The starting design is a nanobody that sits with its three CDRs and part of its framework against the strands and loops of a DUF4082 domain-containing protein from Flavobacteriaceae. Every structure here is computed, and every statement about binding is inferred from those models, with nothing measured. Numbering runs sequentially along each chain, without an antibody scheme.

Target: MKAQKLIKALLLLAIVLSSCSKKDDDIITEIPSQYPMKSLIESGYIGLQNTMVDWEFIKEVGYRFKTFKSGSITSLGIRIPNNGEYRVTLFNADTEEVLVTKYITSTSGLLSYEEIDPINIQSGVAYFVSVNTNNFYTFNDSGNTIFPVEIGDVLITNSGSSTGNNINQLMPSLGSNTYFIGMVDVKFKASN

Starting nanobody: EVQLVESGGGLVQPGGSLRLSCAASGYTISGLDNGWYRQAPGKGREFVAAINDGGSTKYADSVKGRFTISRDNSKNTVYLQMNSLRAEDTAVYYCAALVLDRFARLYWGQGTQVTVSS

Here is the predicted structure of the unmutated complex.
């Protein structure tokens, strides 16, 4: 009788210890990734039924953002109407340094993400993500201010656009707080 | 609001010339891209010529060497000089402007008729 009770007590203790070990693993691996532009579209803050532009000249279009937490960018994304391969660039917005370049294929105007080697980013530092394209979706909320906007741990401060270049990557210099052009996104994962 | 008004269309004989004008109002065309498109009866709208904010130009292969797009920012006007006109150039010609810094869309004029016939 005493040996059976000791065996049951040890089995219950082993189950509890196993549960604690599982809990520690879950904490580290379950920080959700954030997709600022996708999230704004899904919430209805940014509409997608607006004007499609298909133009003769290439533009560099995207948005400037900061994060409230340090972390990394692990993917870049686009939603571009025409099939094709599009250059996507992440900049440090203060220095205009190109941090990463990725060519992303758009098919059937669907949202597409491509993994990158993770880029460390610092909370409070400004970044710019852009796509080099002659075709894009647009959004305007009847002239109302739509930026800056907070979504999760990301603050999008403004959109931006400029004449694009097939050879040189130049960060857009014109900013807007009333409209957005060129659906470009990042996948952000905050650090612990 | 951006408005575009084309003028200068008309009837011309083959080998003749016309100059189309596109007067913009409600916005300054400096810093915009502009273009000319055309639509013949029973056909879709097709590209003719375009000019970007830096002055670089593009032309459809069918008009290269015959048509010249230009812009006068002081007059807020875009031009299409059409030389050596052919019957196949007969169409309604539309001016377009790409506005990225306010409305982020294409604007179109009402069109002007060009007819090339004997």
């Amino acid at each position: 009788m005493k040996a059976q009770k000791l065996i049951k007590a040890l089995l219950l203790l082993a189950i509890v210890l196993s549960s604690c070990s599982k809990k520690d693993d879950d904490i580290i691996t379950e920080i959700p990734s954030q997709y600022p532009m996708k999230s704004l579209i899904e919430s209805g803050y940014i509409g997608l039924q607006n004007t499609m532009v298909d133009w003769e000249f290439i533009k560099e279009v995207g948005y400037r953002f900061k994060t409230f937490k340090s972390g990394s960018i692990t993917s870049l994304g686009i939603r571009i109407p025409n099939n094709g391969e599009y250059r996507v660039t992440l900049f440090n917005a203060d220095t205009e340094e190109v941090l990463v370049t990725k060519y992303i294929t758009s098919t059937s105007g669907l949202l597409s993400y491509e993994e990158i080697d993770p880029i460390n980013i610092q909370s409070g530092v400004a970044y710019f993500v852009s796509v080099n394209t002659n075709n894009f979706y647009t959004f305007n909320d009847s002239g109302n201010t739509i930026f800056p906007v907070e979504i999760g741990d990301v603050l999008i401060t403004n959109s931006g656009s400029s004449t694009g270049n097939n050879i040189n990557q130049l960060m857009p210099s014109l900013g807007s707080n009333t409209y957005f052009i060129g659906m470009v996104d990042v996948k952000f994962k905050a650090s612990n | 609001e951006v408005q575009l008004v084309e003028s200068g269309g008309g009837l011309v004989q083959p080998g003749g010339s016309l100059r189309l004008s596109c007067a913009a109002s409600g916005y300054t065309i400096s810093g915009l891209d502009n273009g000319w498109y055309r639509q013949a009866p029973g056909k879709g709208r097709e590209f003719v010529a375009a000019i970007n904010d830096g002055g670089s130009t593009k032309y459809a292969d069918s008009v290269k060497g015959r048509f010249t797009i230009s812009r006068d920012n002081s007059k807020n006007t875009v031009y299409l000089q059409m030389n050596s006109l052919r019957a196949e150039d007969t169409a309604v010609y539309y001016c377009a402007a790409l506005v990225l810094d306010r409305f982020a869309r294409l604007y179109w004029g009402q069109g002007t008729q060009v007819t090339v016939s004997s």

The nanobody's Asp33, Tyr37, Ala96, Leu98 and Leu106 gather around the target's Trp55. Asp33 hydrogen-bonds to it and forms a salt bridge with target Lys59. Next door, the framework and CDR2 cover target Glu56 and Phe57, while CDR3 reaches across to target Thr138, Tyr179 and Ile181. Each trial is compared with the baseline, the best design up to that point.

The first trial changes leucine 106 to proline, in CDR3, and is predicted to impair binding severely. Proline still meets target Trp55 and adds Met52, but the binder's Tyr37 leaves Trp55 and its Ala104 loses a backbone hydrogen bond to target Thr138. The constrained proline backbone may disturb how the loop sits.

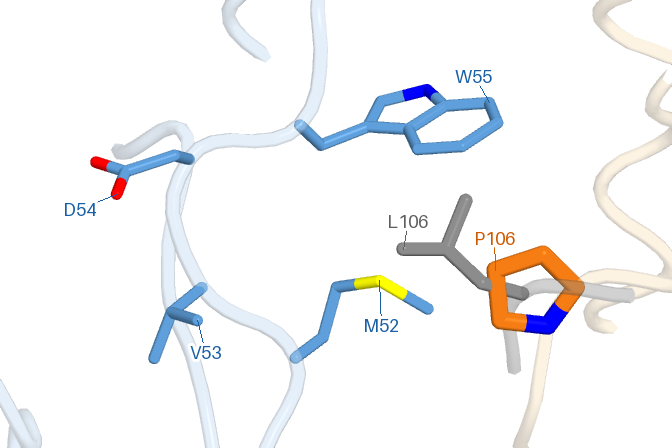
Leucine 106 to proline beside target Met52, Val53 and Trp55, with the old side chain gray, the new one orange and the target blue. In every panel, a dashed line is a polar contact in that particular model; the text follows the consensus of the predictions, so the two can differ.

Changing arginine 102 to proline, also in CDR3, leaves predicted binding about the same. Both residues only graze target Asn140, Thr178 and Tyr179, and neighboring contacts are traded, some gained and some lost. This position seems to ask little of its side chain here. The baseline stays.

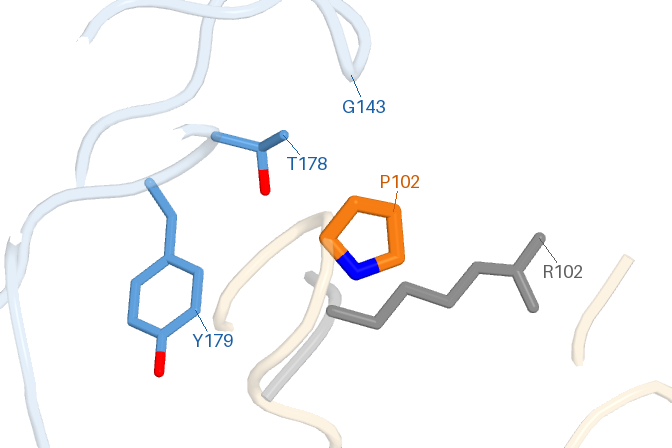
Arginine 102 to proline near target Gly143, Thr178 and Tyr179.

Next come aspartate 33 to valine in CDR1 and leucine 100 to lysine in CDR3, together predicted to impair binding greatly. The variant cannot be placed reliably. Valine cannot make aspartate's bonds to target Trp55 and Lys59, and lysine puts a positive charge where leucine lay against target Lys59, Phe136 and Ile181. Either could be responsible.

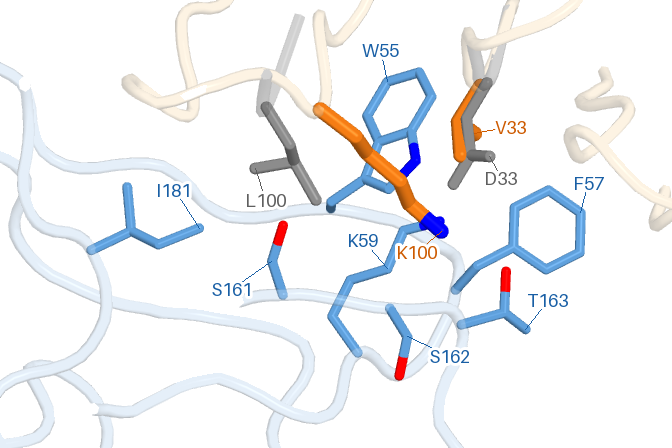
Aspartate 33 to valine and leucine 100 to lysine, laid onto the earlier pose near target Trp55, Lys59 and Ile181.

With leucine 100 to glycine and leucine 106 to histidine, the prediction is a large impairment, and the pose is uncertain. Glycine offers no side chain to target Phe136 and Ile181, while histidine brings a polar ring to the Trp55 contact. Lost hydrophobic packing is a plausible cause, at either site or both.

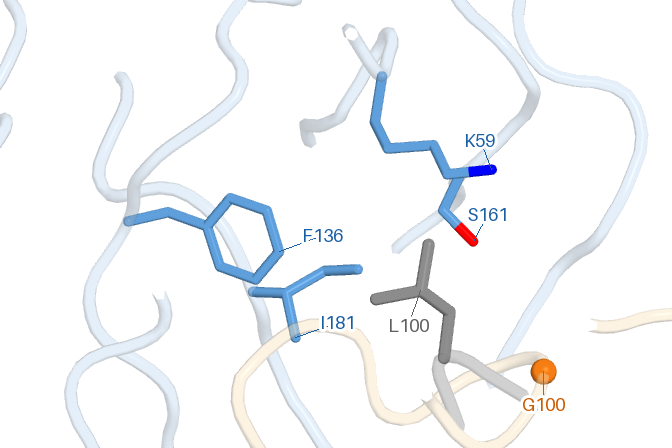
Leucine 100 to glycine, laid onto the earlier pose beside target Lys59, Phe136 and Ile181.

Asparagine 34 to phenylalanine, in CDR1, is predicted to improve binding. Asparagine only brushed target Trp55, and phenylalanine is hardly closer, brushing Trp55 and Phe57. The larger differences lie in CDR3, where Arg102 and Phe103 settle against target Gly143 and Asn140, and Leu100 loses its contact with Phe136 and its backbone bond to Tyr179. The ring may act indirectly by reseating that loop, since its own contacts explain little. Phe34 enters the baseline.

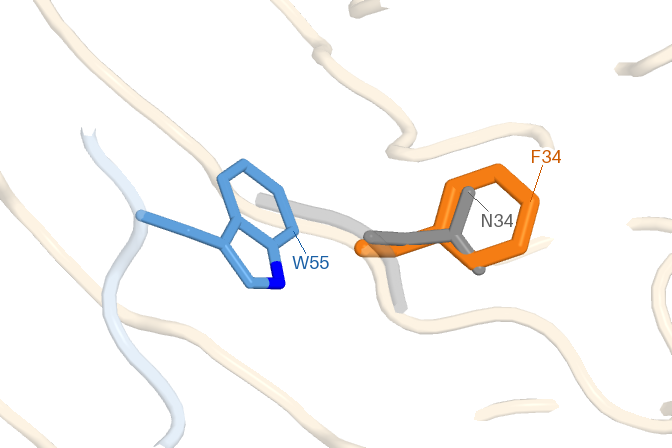
Asparagine 34 to phenylalanine beside target Trp55.

Pairing aspartate 101 to phenylalanine with alanine 104 to tyrosine is predicted to impair binding heavily. Position 101 stays at the fringe of target Tyr179. Tyr104 spreads over target Phe136, Thr138, Ser161, Tyr179 and Ile181, but alanine's backbone hydrogen bond to Thr138 disappears, as does the one from binder Phe103 to target Asn140. Added bulk may lift the CDR3 backbone away, though the changes cannot be separated.

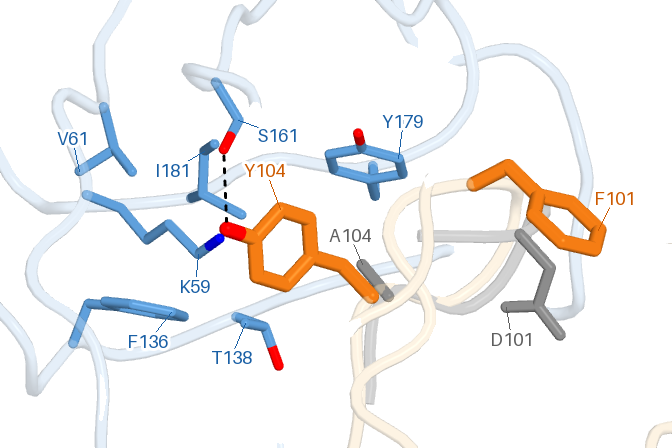
Aspartate 101 to phenylalanine and alanine 104 to tyrosine near target Phe136, Thr138, Tyr179 and Ile181.

For leucine 106 to glycine, predicted binding is greatly impaired, and no dependable pose emerges. Leucine covered target Val53 and Trp55. Removing it probably leaves a hydrophobic gap and loosens the backbone.

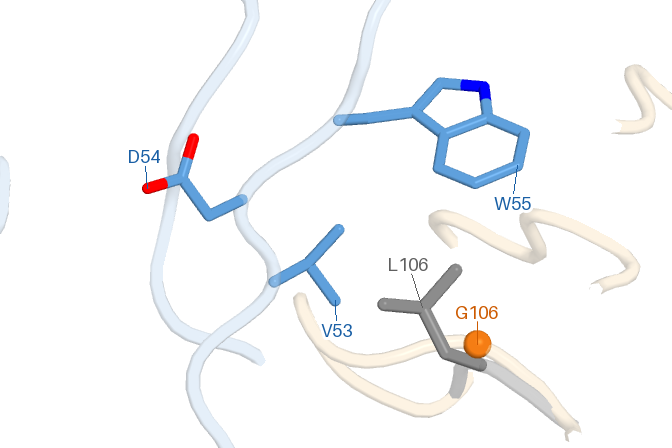
Leucine 106 to glycine, laid onto the earlier pose by target Val53 and Trp55.

Leucine 100 to asparagine is predicted to impair binding sharply, leaving the placement in doubt. In this baseline leucine only skims target Ser161, Leu174, Tyr179 and Ile181, so its contacts do not account for so large an effect. It may shield a largely nonpolar patch or help shape CDR3, jobs that a polar amide would do poorly.

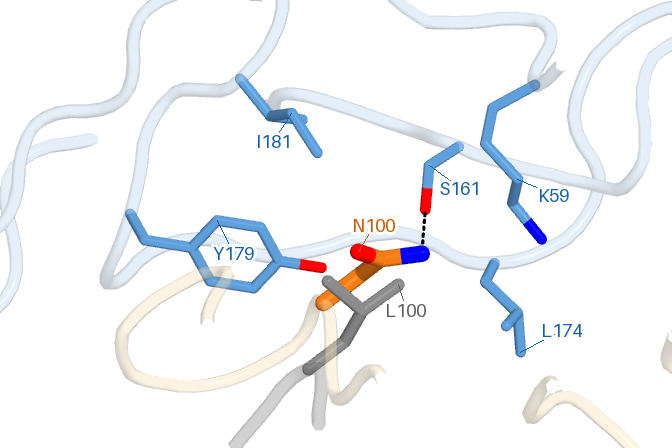
Leucine 100 to asparagine near target Ser161, Leu174, Tyr179 and Ile181.

Changing aspartate 33 to glycine is predicted to impair binding severely, and the complex cannot be modelled with confidence. Glycine gives up the hydrogen bond to target Trp55, the salt bridge to Lys59 and the packing against Trp55 and Phe57. As a lone change, it suggests that this carboxylate anchors the interface.

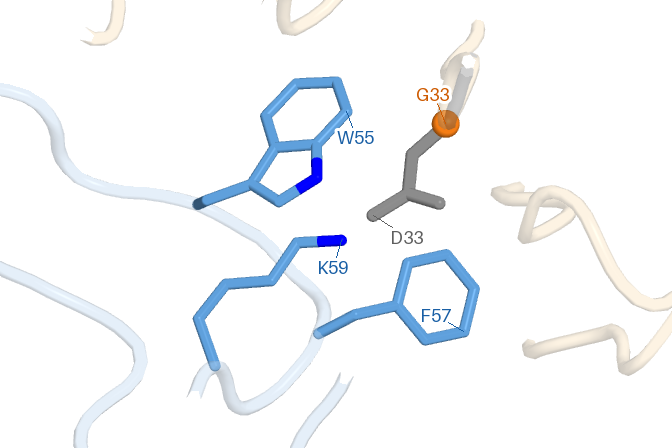
Aspartate 33 to glycine, laid onto the earlier pose among target Trp55, Phe57 and Lys59.

Serine 56 to proline in CDR2, combined with aspartate 101 to glycine, is predicted to impair binding. Both positions touch the target only lightly before and after, the first at Phe57 and the second around Tyr179. However, binder Phe103 loses its backbone bond to target Asn140, and binder Leu106 leaves target Val53. Altered backbone flexibility in either loop could be the cause.

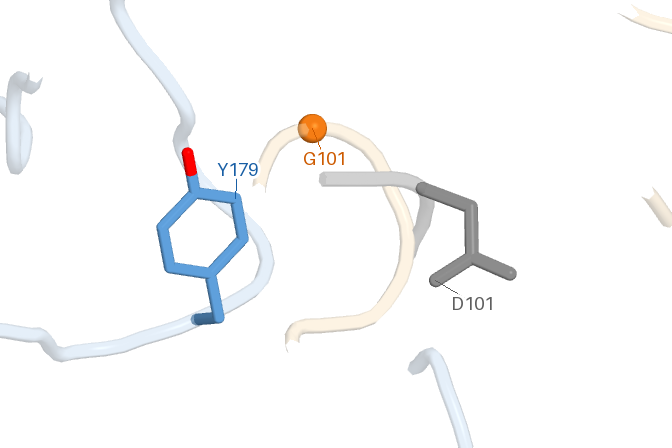
Aspartate 101 to glycine beside target Tyr179.

Alanine 104 to histidine gives a large predicted impairment. The ring contacts target Thr138, Tyr179 and Ile181, but the backbone bond to Thr138 goes, as it did with tyrosine. Binder Leu98 also leaves target Val53, and binder Arg102 lets go of target Gly143 and Thr178. The likely lesson is that a small side chain lets this backbone come close.

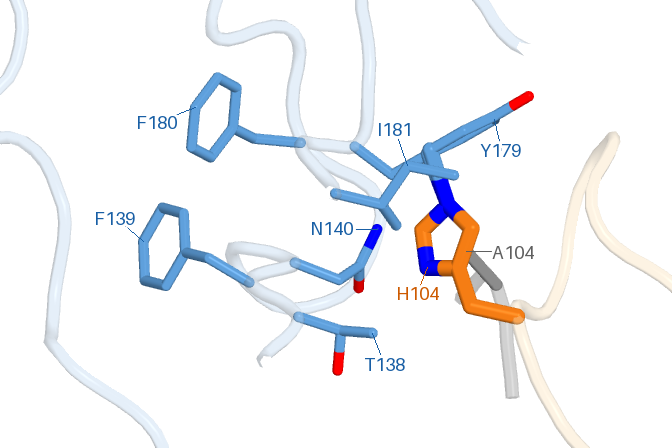
Alanine 104 to histidine near target Thr138, Tyr179 and Ile181.

Asparagine 52 to threonine and glycine 54 to glutamate, both in CDR2, are together predicted to improve binding. Threonine keeps asparagine's contact with target Phe57 and extends to Gly164 and Asn165. Glutamate grazes target Thr163 and Gly164, where glycine had no steady contact. The binder's Asp53 shifts its hydrogen bond from target Thr163 to the Gly164 backbone, and its Lys58 gains a salt bridge to target Glu56. CDR2 appears to fit more snugly, although neither change can be credited alone. Both join Phe34 in the baseline.

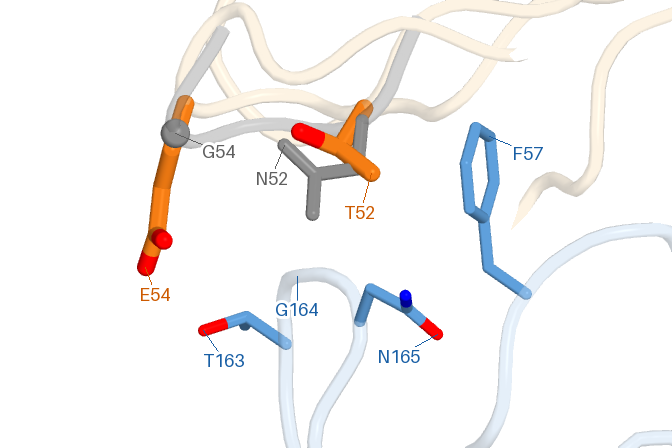
Asparagine 52 to threonine and glycine 54 to glutamate beside target Phe57, Thr163, Gly164 and Asn165.

Lysine 58 to asparagine, in CDR2, is predicted to impair binding. Contact with target Phe57 survives, but the salt bridge to Glu56 and the hydrogen bond to its backbone are gone. The shorter, neutral side chain presumably lacks both the reach and the charge.

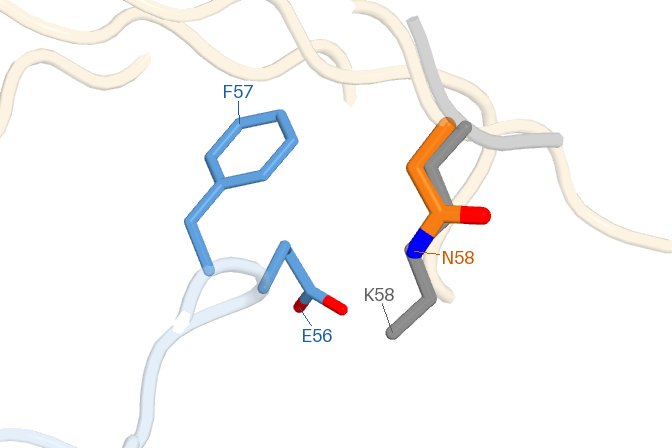
Lysine 58 to asparagine beside target Glu56 and Phe57.

When aspartate 33 to glutamate accompanies leucine 100 to lysine, predicted binding is greatly impaired and the pose is unresolved. Glutamate keeps the charge that paired with target Lys59 but may be too long for the site. Lysine again replaces a hydrophobic residue near target Leu174 and Ile181 and could suffice to explain the loss, so glutamate's own effect remains unknown.

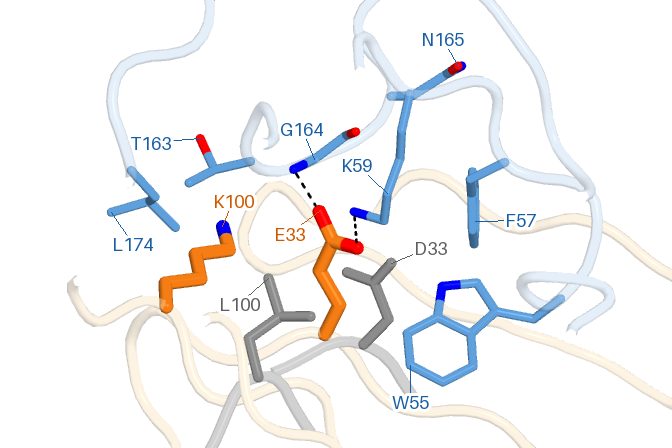
Aspartate 33 to glutamate and leucine 100 to lysine, laid onto the earlier pose near target Trp55, Lys59 and Leu174.

Serine 56 to aspartate with leucine 106 to isoleucine makes no appreciable difference to predicted binding. Aspartate rests against target Asn165, where serine had only brushed Phe57. Isoleucine keeps target Trp55 but loses Val53. A similar branched hydrophobe seems tolerable at 106, unless the two changes offset each other. The baseline is unchanged.

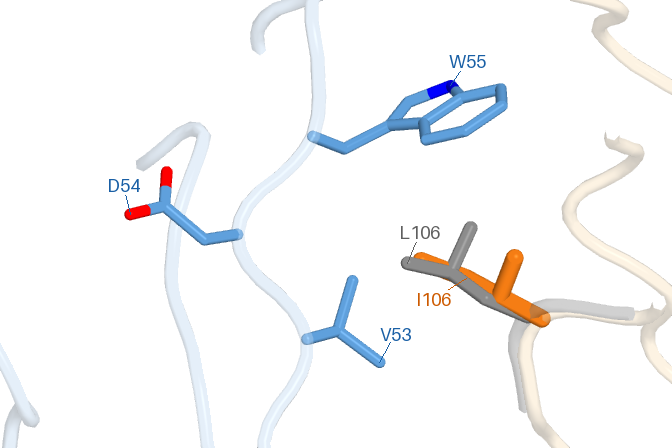
Leucine 106 to isoleucine beside target Val53 and Trp55.

The best design overall carries asparagine 34 to phenylalanine, asparagine 52 to threonine and glycine 54 to glutamate. It is predicted to improve binding greatly over the start, and its interface is modelled with confidence.

Final nanobody: EVQLVESGGGLVQPGGSLRLSCAASGYTISGLDFGWYRQAPGKGREFVAAITDEGSTKYADSVKGRFTISRDNSKNTVYLQMNSLRAEDTAVYYCAALVLDRFARLYWGQGTQVTVSS

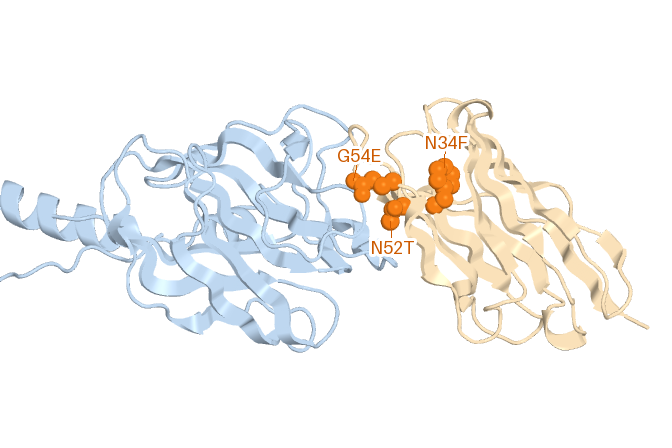
The final complex, with the target pale blue, the binder pale orange and the side chains that differ from the start as orange spheres.

The predictions favor a binder built around the target's Trp55, Glu56 and Phe57. On the nanobody, that means aspartate at 33 to bond with target Trp55 and Lys59, a branched hydrophobe at 106 alongside Leu98 to cover Trp55, and lysine at 58 to pair with Glu56. Tyr37, Phe47, Ala50 and Ala96 complete this surface but are untested. Phenylalanine is favored at 34, as is the Thr52 and Glu54 pair facing target Thr163 to Asn165.

In CDR3, the models prefer leucine at 100 and a small residue at 104, with the backbone close enough to bond to target Thr138 and Asn140. They argue against glycine at 33, glycine or proline at 106, a polar residue at 100, a neutral amide at 58 and bulky rings at 104, where extra side-chain contact comes at the expense of backbone hydrogen bonds.